Client: My target is a jacalin-type lectin domain-containing protein from Musaceae, and my binder is an 86-residue minibinder.

Target: MVWKNESQTGEVFIKIGPHGTTNGDEWDDGCLDGVREIFIWHNSTVCSLQFVYDSAGQPVLSDRHGAEDGVNFDTIELEYPSEYLTGLRGQTRRFHGFLTSLMFFSNKRSFGPFGYWEDDREADFQWKVMGDKICGFFGRAQPSYLTAVGIHLRALPKTS

Starting design: MARSRPGIRFTRRAERELERLPPDLQELVLDAIEEARRRTGRDDDLVEIVIYANRPDRSPLAIRVRLRNGRPGPATVYEIDPLELR

Co-folded model of the target and the binder:
């Protein structure tokens, strides 16, 4: 968890997840001002993710998490700052639990699925953010693939 | 204000940790837990919350709360760990 030194009383930082397996090493991009772009490498699973965040108006490129040269490469370019991430859905492989597919959601549209999504099955996890945005990601990865994903949120309890 | 909040349980350890906080900080923690629960749409999510509190005449405080969110069941808070900053 990354804590800011100039936080206001009552400012809340929330981490949700990660969802996936316990294999691999933890990674945590922290909570920044928002998400501008997502790079996704995938085939029958989600192989790796890399993000472009916003920090005080400047783009910040994350490490690439999961580092496999996947067959398919997709990008999400949000119309930042009026468009922002609001949710994430995913599926995992039965019995083993590793991450097979993701869908991302903004306040305007949906993206994906990426990886292999089984249409006859519900999401194994789903997160949606009410009245705020996803400000960062964390998870677990092995050198060749992504093993778990989680999200950072920030809230100011202005209306208590 | 009432300590009991619908849908929130505490382990014995977390309950003692909450009770050590001043009443205004207890309310802040309970409000933050309710806010975190409103932002998830799935049972069994692990949730970690950090709440900042400025205190007059004292170092600022960061309160870390760990819980397992349950829907339809209750959330279970298992850790409340205040840390003085600076």
């Amino acid at each position: 968890m990354v804590w800011k030194n100039e936080s206001q009383t009552g400012e809340v930082f929330i981490k949700i997840g990660p969802h996936g397996t316990t294999n691999g090493d933890e990674w945590d991009d922290g909570c920044l001002d928002g998400v501008r772009e997502i790079f996704i490498w995938h085939n029958s699973t989600v192989c790796s993710l890399q993000f472009v965040y916003d920090s005080a108006g400047q783009p910040v490129l994350s490490d690439r998490h999961g580092a496999e040269d996947g067959v398919n490469f997709d990008t999400i370019e949000l119309e930042y700052p009026s468009e922002y991430l609001t949710g994430l859905r995913g599926q995992t492989r039965r019995f083993h639990g590793f991450l097979t597919s993701l869908m991302f959601f903004s306040n305007k549209r949906s993206f994906g699925p990426f990886g292999y999504w089984e249409d006859d099955r519900e999401a194994d996890f789903q997160w949606k953010v009410m009245g705020d945005k996803i400000c960062g990601f964390f998870g677990r990865a092995q050198p060749s693939y992504l093993t778990a994903v989680g999200i950072h949120l920030r809230a100011l309890p202005k209306t208590s | 204000m009432a300590r009991s909040r619908p849908g929130i349980r505490f382990t014995r350890r977390a309950e003692r940790e909450l009770e050590r906080l001043p009443p205004d900080l207890q309310e802040l923690v309970l409000d933050a837990i309710e806010e975190a629960r409103r932002r998830t749409g799935r049972d069994d999510d692990l949730v970690e919350i950090v709440i900042y509190a400025n205190r007059p005449d004292r170092s600022p405080l960061a309160i870390r709360v760990r819980l397992r969110n349950g829907r339809p069941g209750p959330a279970t808070v298992y850790e409340i760990d205040p840390l003085e900053l600076r």

How does it sit?

Consultant: The structures and outcomes I describe are all computed, not measured. The binder's second strand pairs with the target: Leu46, Glu48, Val50 and Tyr52 make backbone hydrogen bonds to target Gly17, Lys15, Phe13 and Glu11, respectively. From the binder's second helix and the following loop, Ala32, Ala36 and Thr40 rest on target Val12, Ile14 and Ile16, while Arg39 forms a salt bridge with target Asp132.

Client: Call the best design so far the template. What if the first trial changes phenylalanine 10 to leucine, glycine 41 to aspartate and tyrosine 52 to arginine?

Consultant: That is predicted to be neutral, so the template stays. In a shifted pose, Arg52 keeps Tyr52's contacts with target Glu11 and Phe13 but loses Trp3, Lys4, Ser7 and Gly10. Loop residue Asp41 gains target Lys128, perhaps compensating. Position 10, in the first strand, has no steady contact either way.

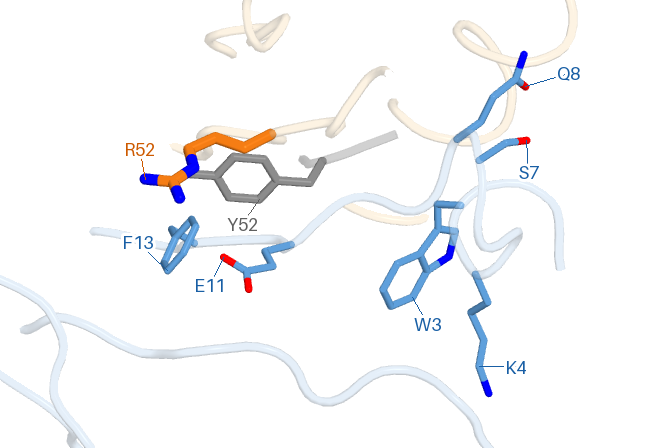
Tyrosine 52 to arginine near target Trp3, Glu11 and Phe13, with the old side chain gray, the new one orange and target residues blue. Each close-up shows one of several predicted models, with close polar atoms joined by dashes; the description keeps to bonds found in a majority of the models.

Client: And arginine 42 to alanine with tyrosine 52 to arginine?

Consultant: Again the prediction is neutral, and neither is kept. Loop position 42 only grazes target Gln126, before and after. Arg52 sheds the same contacts, and target Trp3 trades binder Val50 for Leu28. The tyrosine's wider footprint appears dispensable.

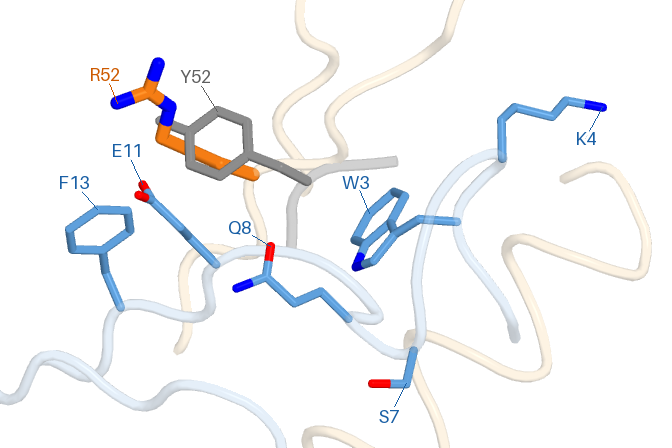
Tyrosine 52 to arginine beside target Trp3, Ser7, Glu11 and Phe13.

Client: What about glutamate 35 to leucine and aspartate 45 to valine?

Consultant: The pair is predicted to be beneficial, and both enter the template. Neither acid had a steady contact. Now Val45, on the pairing strand, lies against target Ile16 and Gly17, while Leu35, on the helix, brushes target Ile14, Ala155, Leu156 and Pro157. Nonpolar side chains plausibly suit these greasy surfaces better, though I cannot divide the credit.

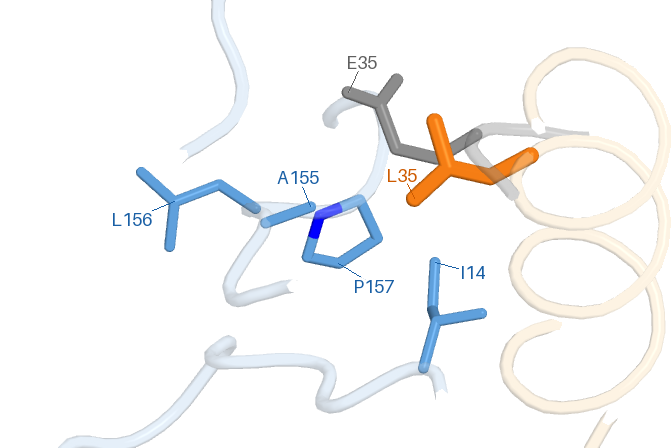
Glutamate 35 to leucine near target Ile14, Ala155, Leu156 and Pro157.

Client: Suppose we change leucine 28 to arginine, arginine 39 to serine and valine 45 to aspartate?

Consultant: Those are predicted to be deleterious and are dropped. The binder adopts another pose, with Arg28 reaching from the helix to target Val12. Ser39 bonds to the backbone of target Lys128 but gives up the Asp132 salt bridge and Leu153 packing. Asp45 loses the valine's contacts, so either loss could contribute.

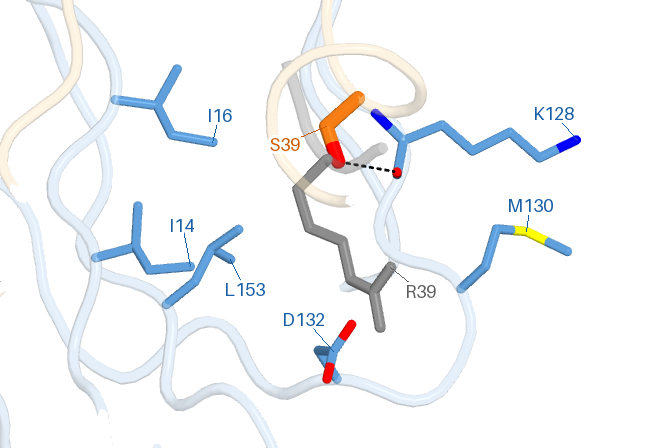
Arginine 39 to serine among target Lys128, Met130, Asp132 and Leu153.

Client: How about arginine 39 to glutamate, valine 45 to aspartate and leucine 46 to valine?

Consultant: The predicted effect is strongly deleterious, leaving the template unchanged. No reliable pose emerges, so the new contacts are unknown. Glu39 could repel target Asp132, and Asp45 would put charge beside target Ile16, but that is inference, and Val46 alters the pairing strand too.

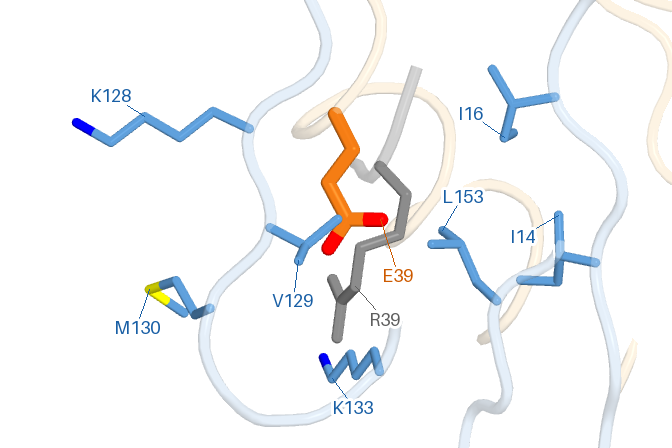
Arginine 39 to glutamate, with target Lys128, Met130 and Leu153.

Client: And valine 45 to threonine with asparagine 54 to threonine?

Consultant: These come out neutral in the prediction and are not adopted. Thr45 loses steady contact with target Ile16 and Gly17, and loop residue Thr54 merely grazes target Thr9, where asparagine made a hydrogen bond. Neither contact seems essential here.

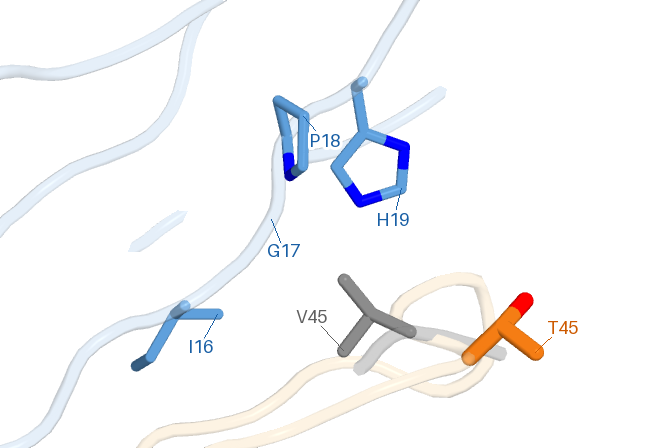
Valine 45 to threonine beside target Ile16 and Gly17.

Client: What happens with arginine 38 to aspartate and threonine 40 to valine?

Consultant: A beneficial effect is predicted, and the template takes both. Val40 covers target Ile16 as threonine did, but a methyl replaces the hydroxyl, which may suit that nonpolar neighbor. On the helix, Asp38 lightly touches target Met130 and the oppositely charged Lys158, where arginine had no steady partner. Binder Leu35 also settles onto target Pro157. Either mutation could be responsible.

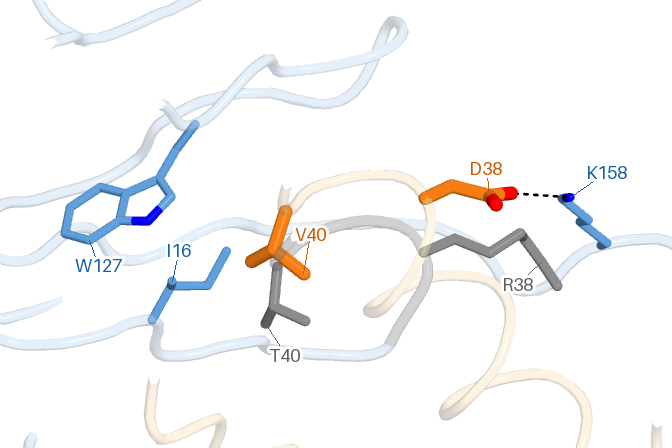
Threonine 40 to valine and arginine 38 to aspartate, with target Ile16, Trp127 and Lys158.

Client: What of glutamate 48 to glutamine and tyrosine 52 to glutamate?

Consultant: Together they are predicted to be highly deleterious, so both are discarded. The strand slips two residues along the target: position 48 pairs with Gly17 instead of Lys15, and position 52 with Phe13 instead of Glu11. Glu52 gains a salt bridge to target Lys15, which may encourage the slip, but the helix loses target Val12, Ile14 and Pro157.

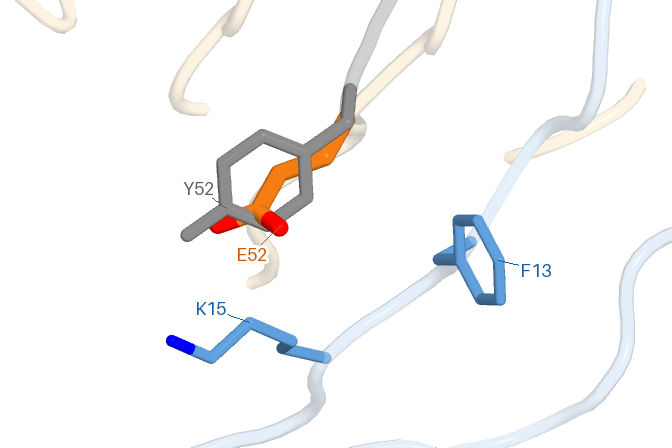
Tyrosine 52 to glutamate near target Phe13 and Lys15, with the old binder overlaid on the new pose.

Client: Then aspartate 31 to histidine, arginine 39 to tyrosine and leucine 46 to threonine?

Consultant: This set is also predicted to be strongly deleterious and is left behind. The binder sits differently. His31 on the helix bonds to target Asp132, where aspartate only grazed Lys158. Tyr39 leaves target Asp132 and Leu153 for Phe125, and Thr46 loses the backbone bond to target Gly17. The new contacts apparently cannot replace the old arrangement.

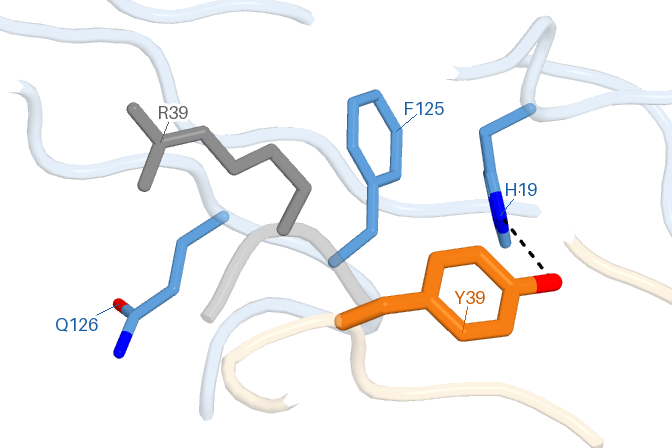
Arginine 39 to tyrosine near target His19, Phe125 and Gln126, with the old binder overlaid on the new pose.

Client: And arginine 39 to methionine with isoleucine 51 to alanine?

Consultant: The prediction is severely deleterious, and the template stands. There is no trustworthy pose to inspect. Methionine cannot form the salt bridge to target Asp132, and alanine removes most of a strand side chain that rested on target Val12. Their effects cannot be separated.

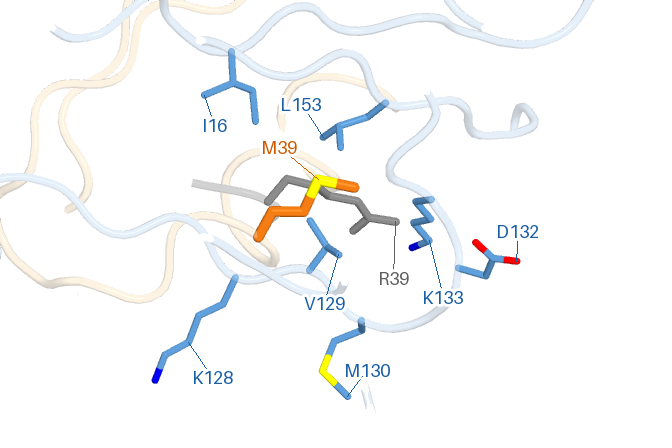
Arginine 39 to methionine, with target Met130, Asp132 and Leu153.

Client: What about aspartate 38 to methionine, aspartate 43 to proline and isoleucine 49 to alanine?

Consultant: A large deleterious effect is predicted, so none is retained. Met38 loses the aspartate's light contacts, and Pro43 loses the loop's contacts with target Phe125 and Trp127. Ala49 skims target Lys15, whereas isoleucine skimmed Val12 through Ile14. The strand slips again, and binder Leu35 leaves target Ala155 and Pro157. A stiffer loop or a less supported strand might be the cause.

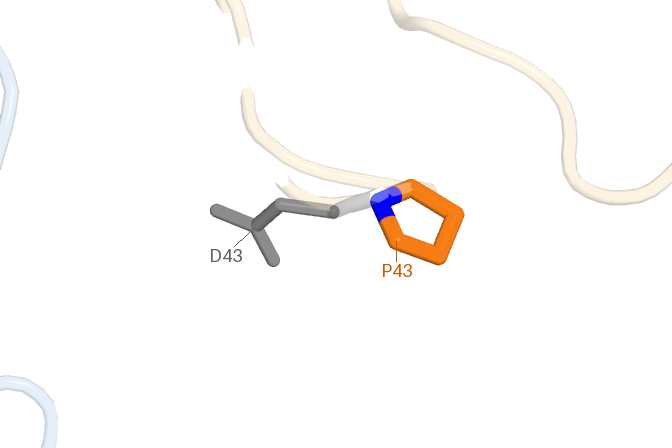
Aspartate 43 to proline, with the old binder overlaid on the new pose and no target residue near enough to draw.

Client: Suppose we combine glycine 41 to aspartate, arginine 42 to alanine and tyrosine 52 to arginine?

Consultant: That is predicted to be strongly beneficial, and all three join the template. The pose shifts, and two previously unengaged loop positions meet the target: Asp41 bonds backbone to backbone with Lys128, and Ala42 packs against Trp127. Binder Arg39 adds a backbone bond to target Met130, and Val40 reaches target Leu153. Arg52 keeps target Glu11 and Phe13 while releasing Trp3 and Ser7. Each mutation appeared in an earlier neutral trial, so the gain may need the combination, the updated template, or both.

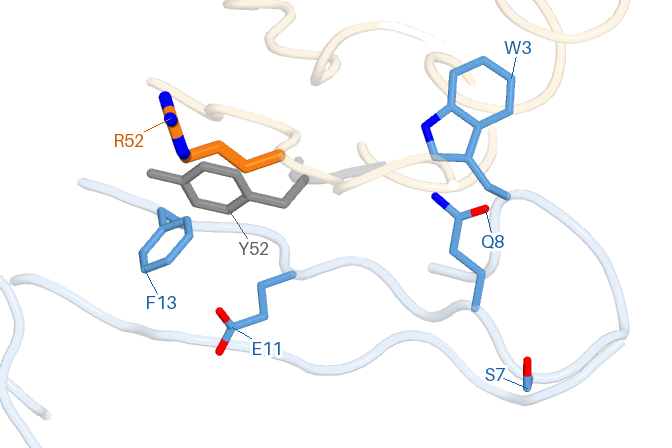
Tyrosine 52 to arginine near target Trp3, Gln8, Glu11 and Phe13.

Client: And leucine 46 to proline, glycine 73 to alanine and glutamate 84 to aspartate?

Consultant: Their predicted effect is neutral, so they are not carried forward. Pro46 packs against target Gly17 and keeps the backbone bond, presumably through its carbonyl, since proline has no amide hydrogen. Loop position 73 and strand position 84 make no steady target contact before or after.

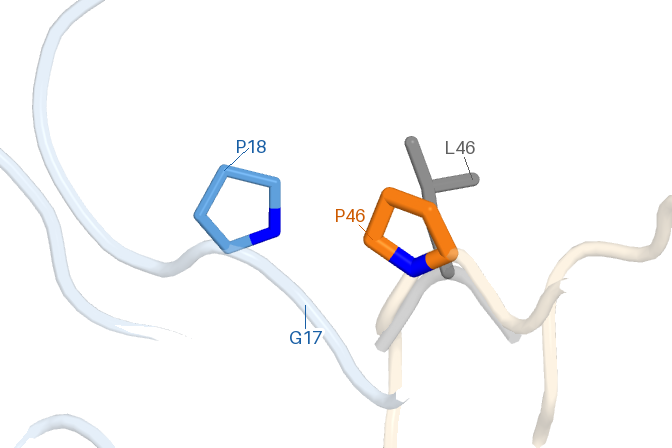
Leucine 46 to proline beside target Gly17 and Pro18.

Client: How do isoleucine 51 to alanine, arginine 55 to aspartate and leucine 61 to methionine fare?

Consultant: They are predicted to be very deleterious and are set aside. Position 51 slides from grazing target Glu11 to grazing Gln8, Thr9 and Gly10, while binder Val45 and Leu46 lose target Ile16, Trp127 and Gly17. Loop position 55 and strand position 61 have no steady contact either way. Both trials containing Ala51 fare poorly, hinting that isoleucine supports the strand's placement, though neither isolates it.

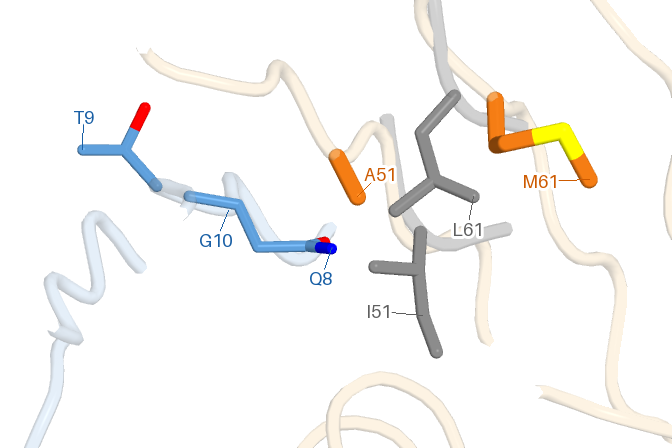
Isoleucine 51 to alanine and leucine 61 to methionine, with target Gln8, Thr9 and Gly10 and the old binder overlaid on the new pose.

Client: What about arginine 39 to leucine with glycine 73 to alanine?

Consultant: This is predicted to be neutral, and the template holds. Leu39 loses the salt bridge to target Asp132 but keeps the backbone bond to Met130, while Ala73 still has no steady contact. The salt bridge therefore looks optional on this template, which cautions against blaming the earlier setbacks on its loss alone.

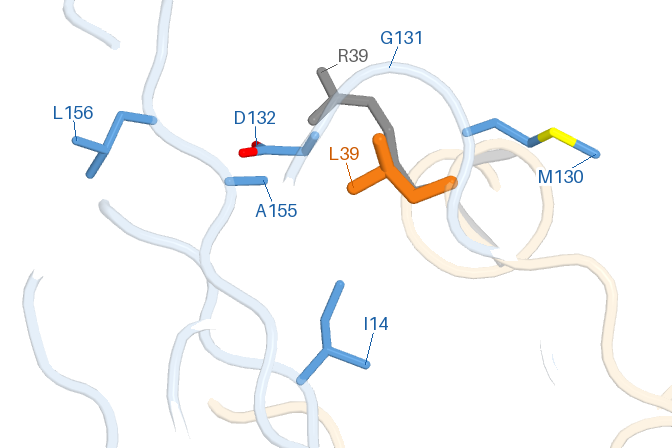
Arginine 39 to leucine near target Met130, Asp132 and Ala155.

Client: Which design is best overall?

Consultant: The template from trial 12, carrying Leu35, Asp38, Val40, Asp41, Ala42, Val45 and Arg52. Its modelled interface is confident and far better than the starting one.

Final design: MARSRPGIRFTRRAERELERLPPDLQELVLDAIELARDRVDADDVLVEIVIRANRPDRSPLAIRVRLRNGRPGPATVYEIDPLELR

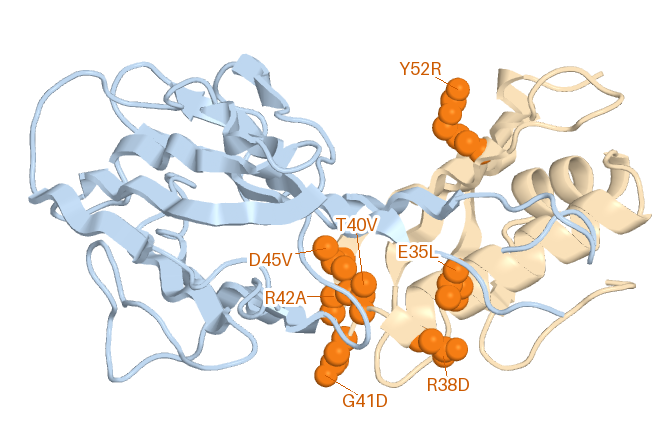
The final complex, with the target pale blue, the binder pale orange and side chains that differ from the start as orange spheres.

Client: So what does this target want?

Consultant: The predictions favor a strand held in register, with binder positions 46, 48, 50 and 52 bonded to target Gly17, Lys15, Phe13 and Glu11. They favor nonpolar cover for target Val12, Ile14, Ile16, Leu153, Ala155 and Pro157, supplied by small Ala32 and Ala36 and larger Leu35, Val40, Val45 and Val47. Binder positions 39 and 41 offer backbone bonds to target Met130 and Lys128, with a small Ala42 against Trp127. Position 39 accepts arginine or leucine in that setting, and arginine at 52 lies against target Phe13.

They disfavor combinations that displace the strand or helix. Be wary of shrinking binder Ile49 or Ile51, placing acids at 39, 45 or 52, or putting proline at 43, remembering that each was tried only alongside other mutations.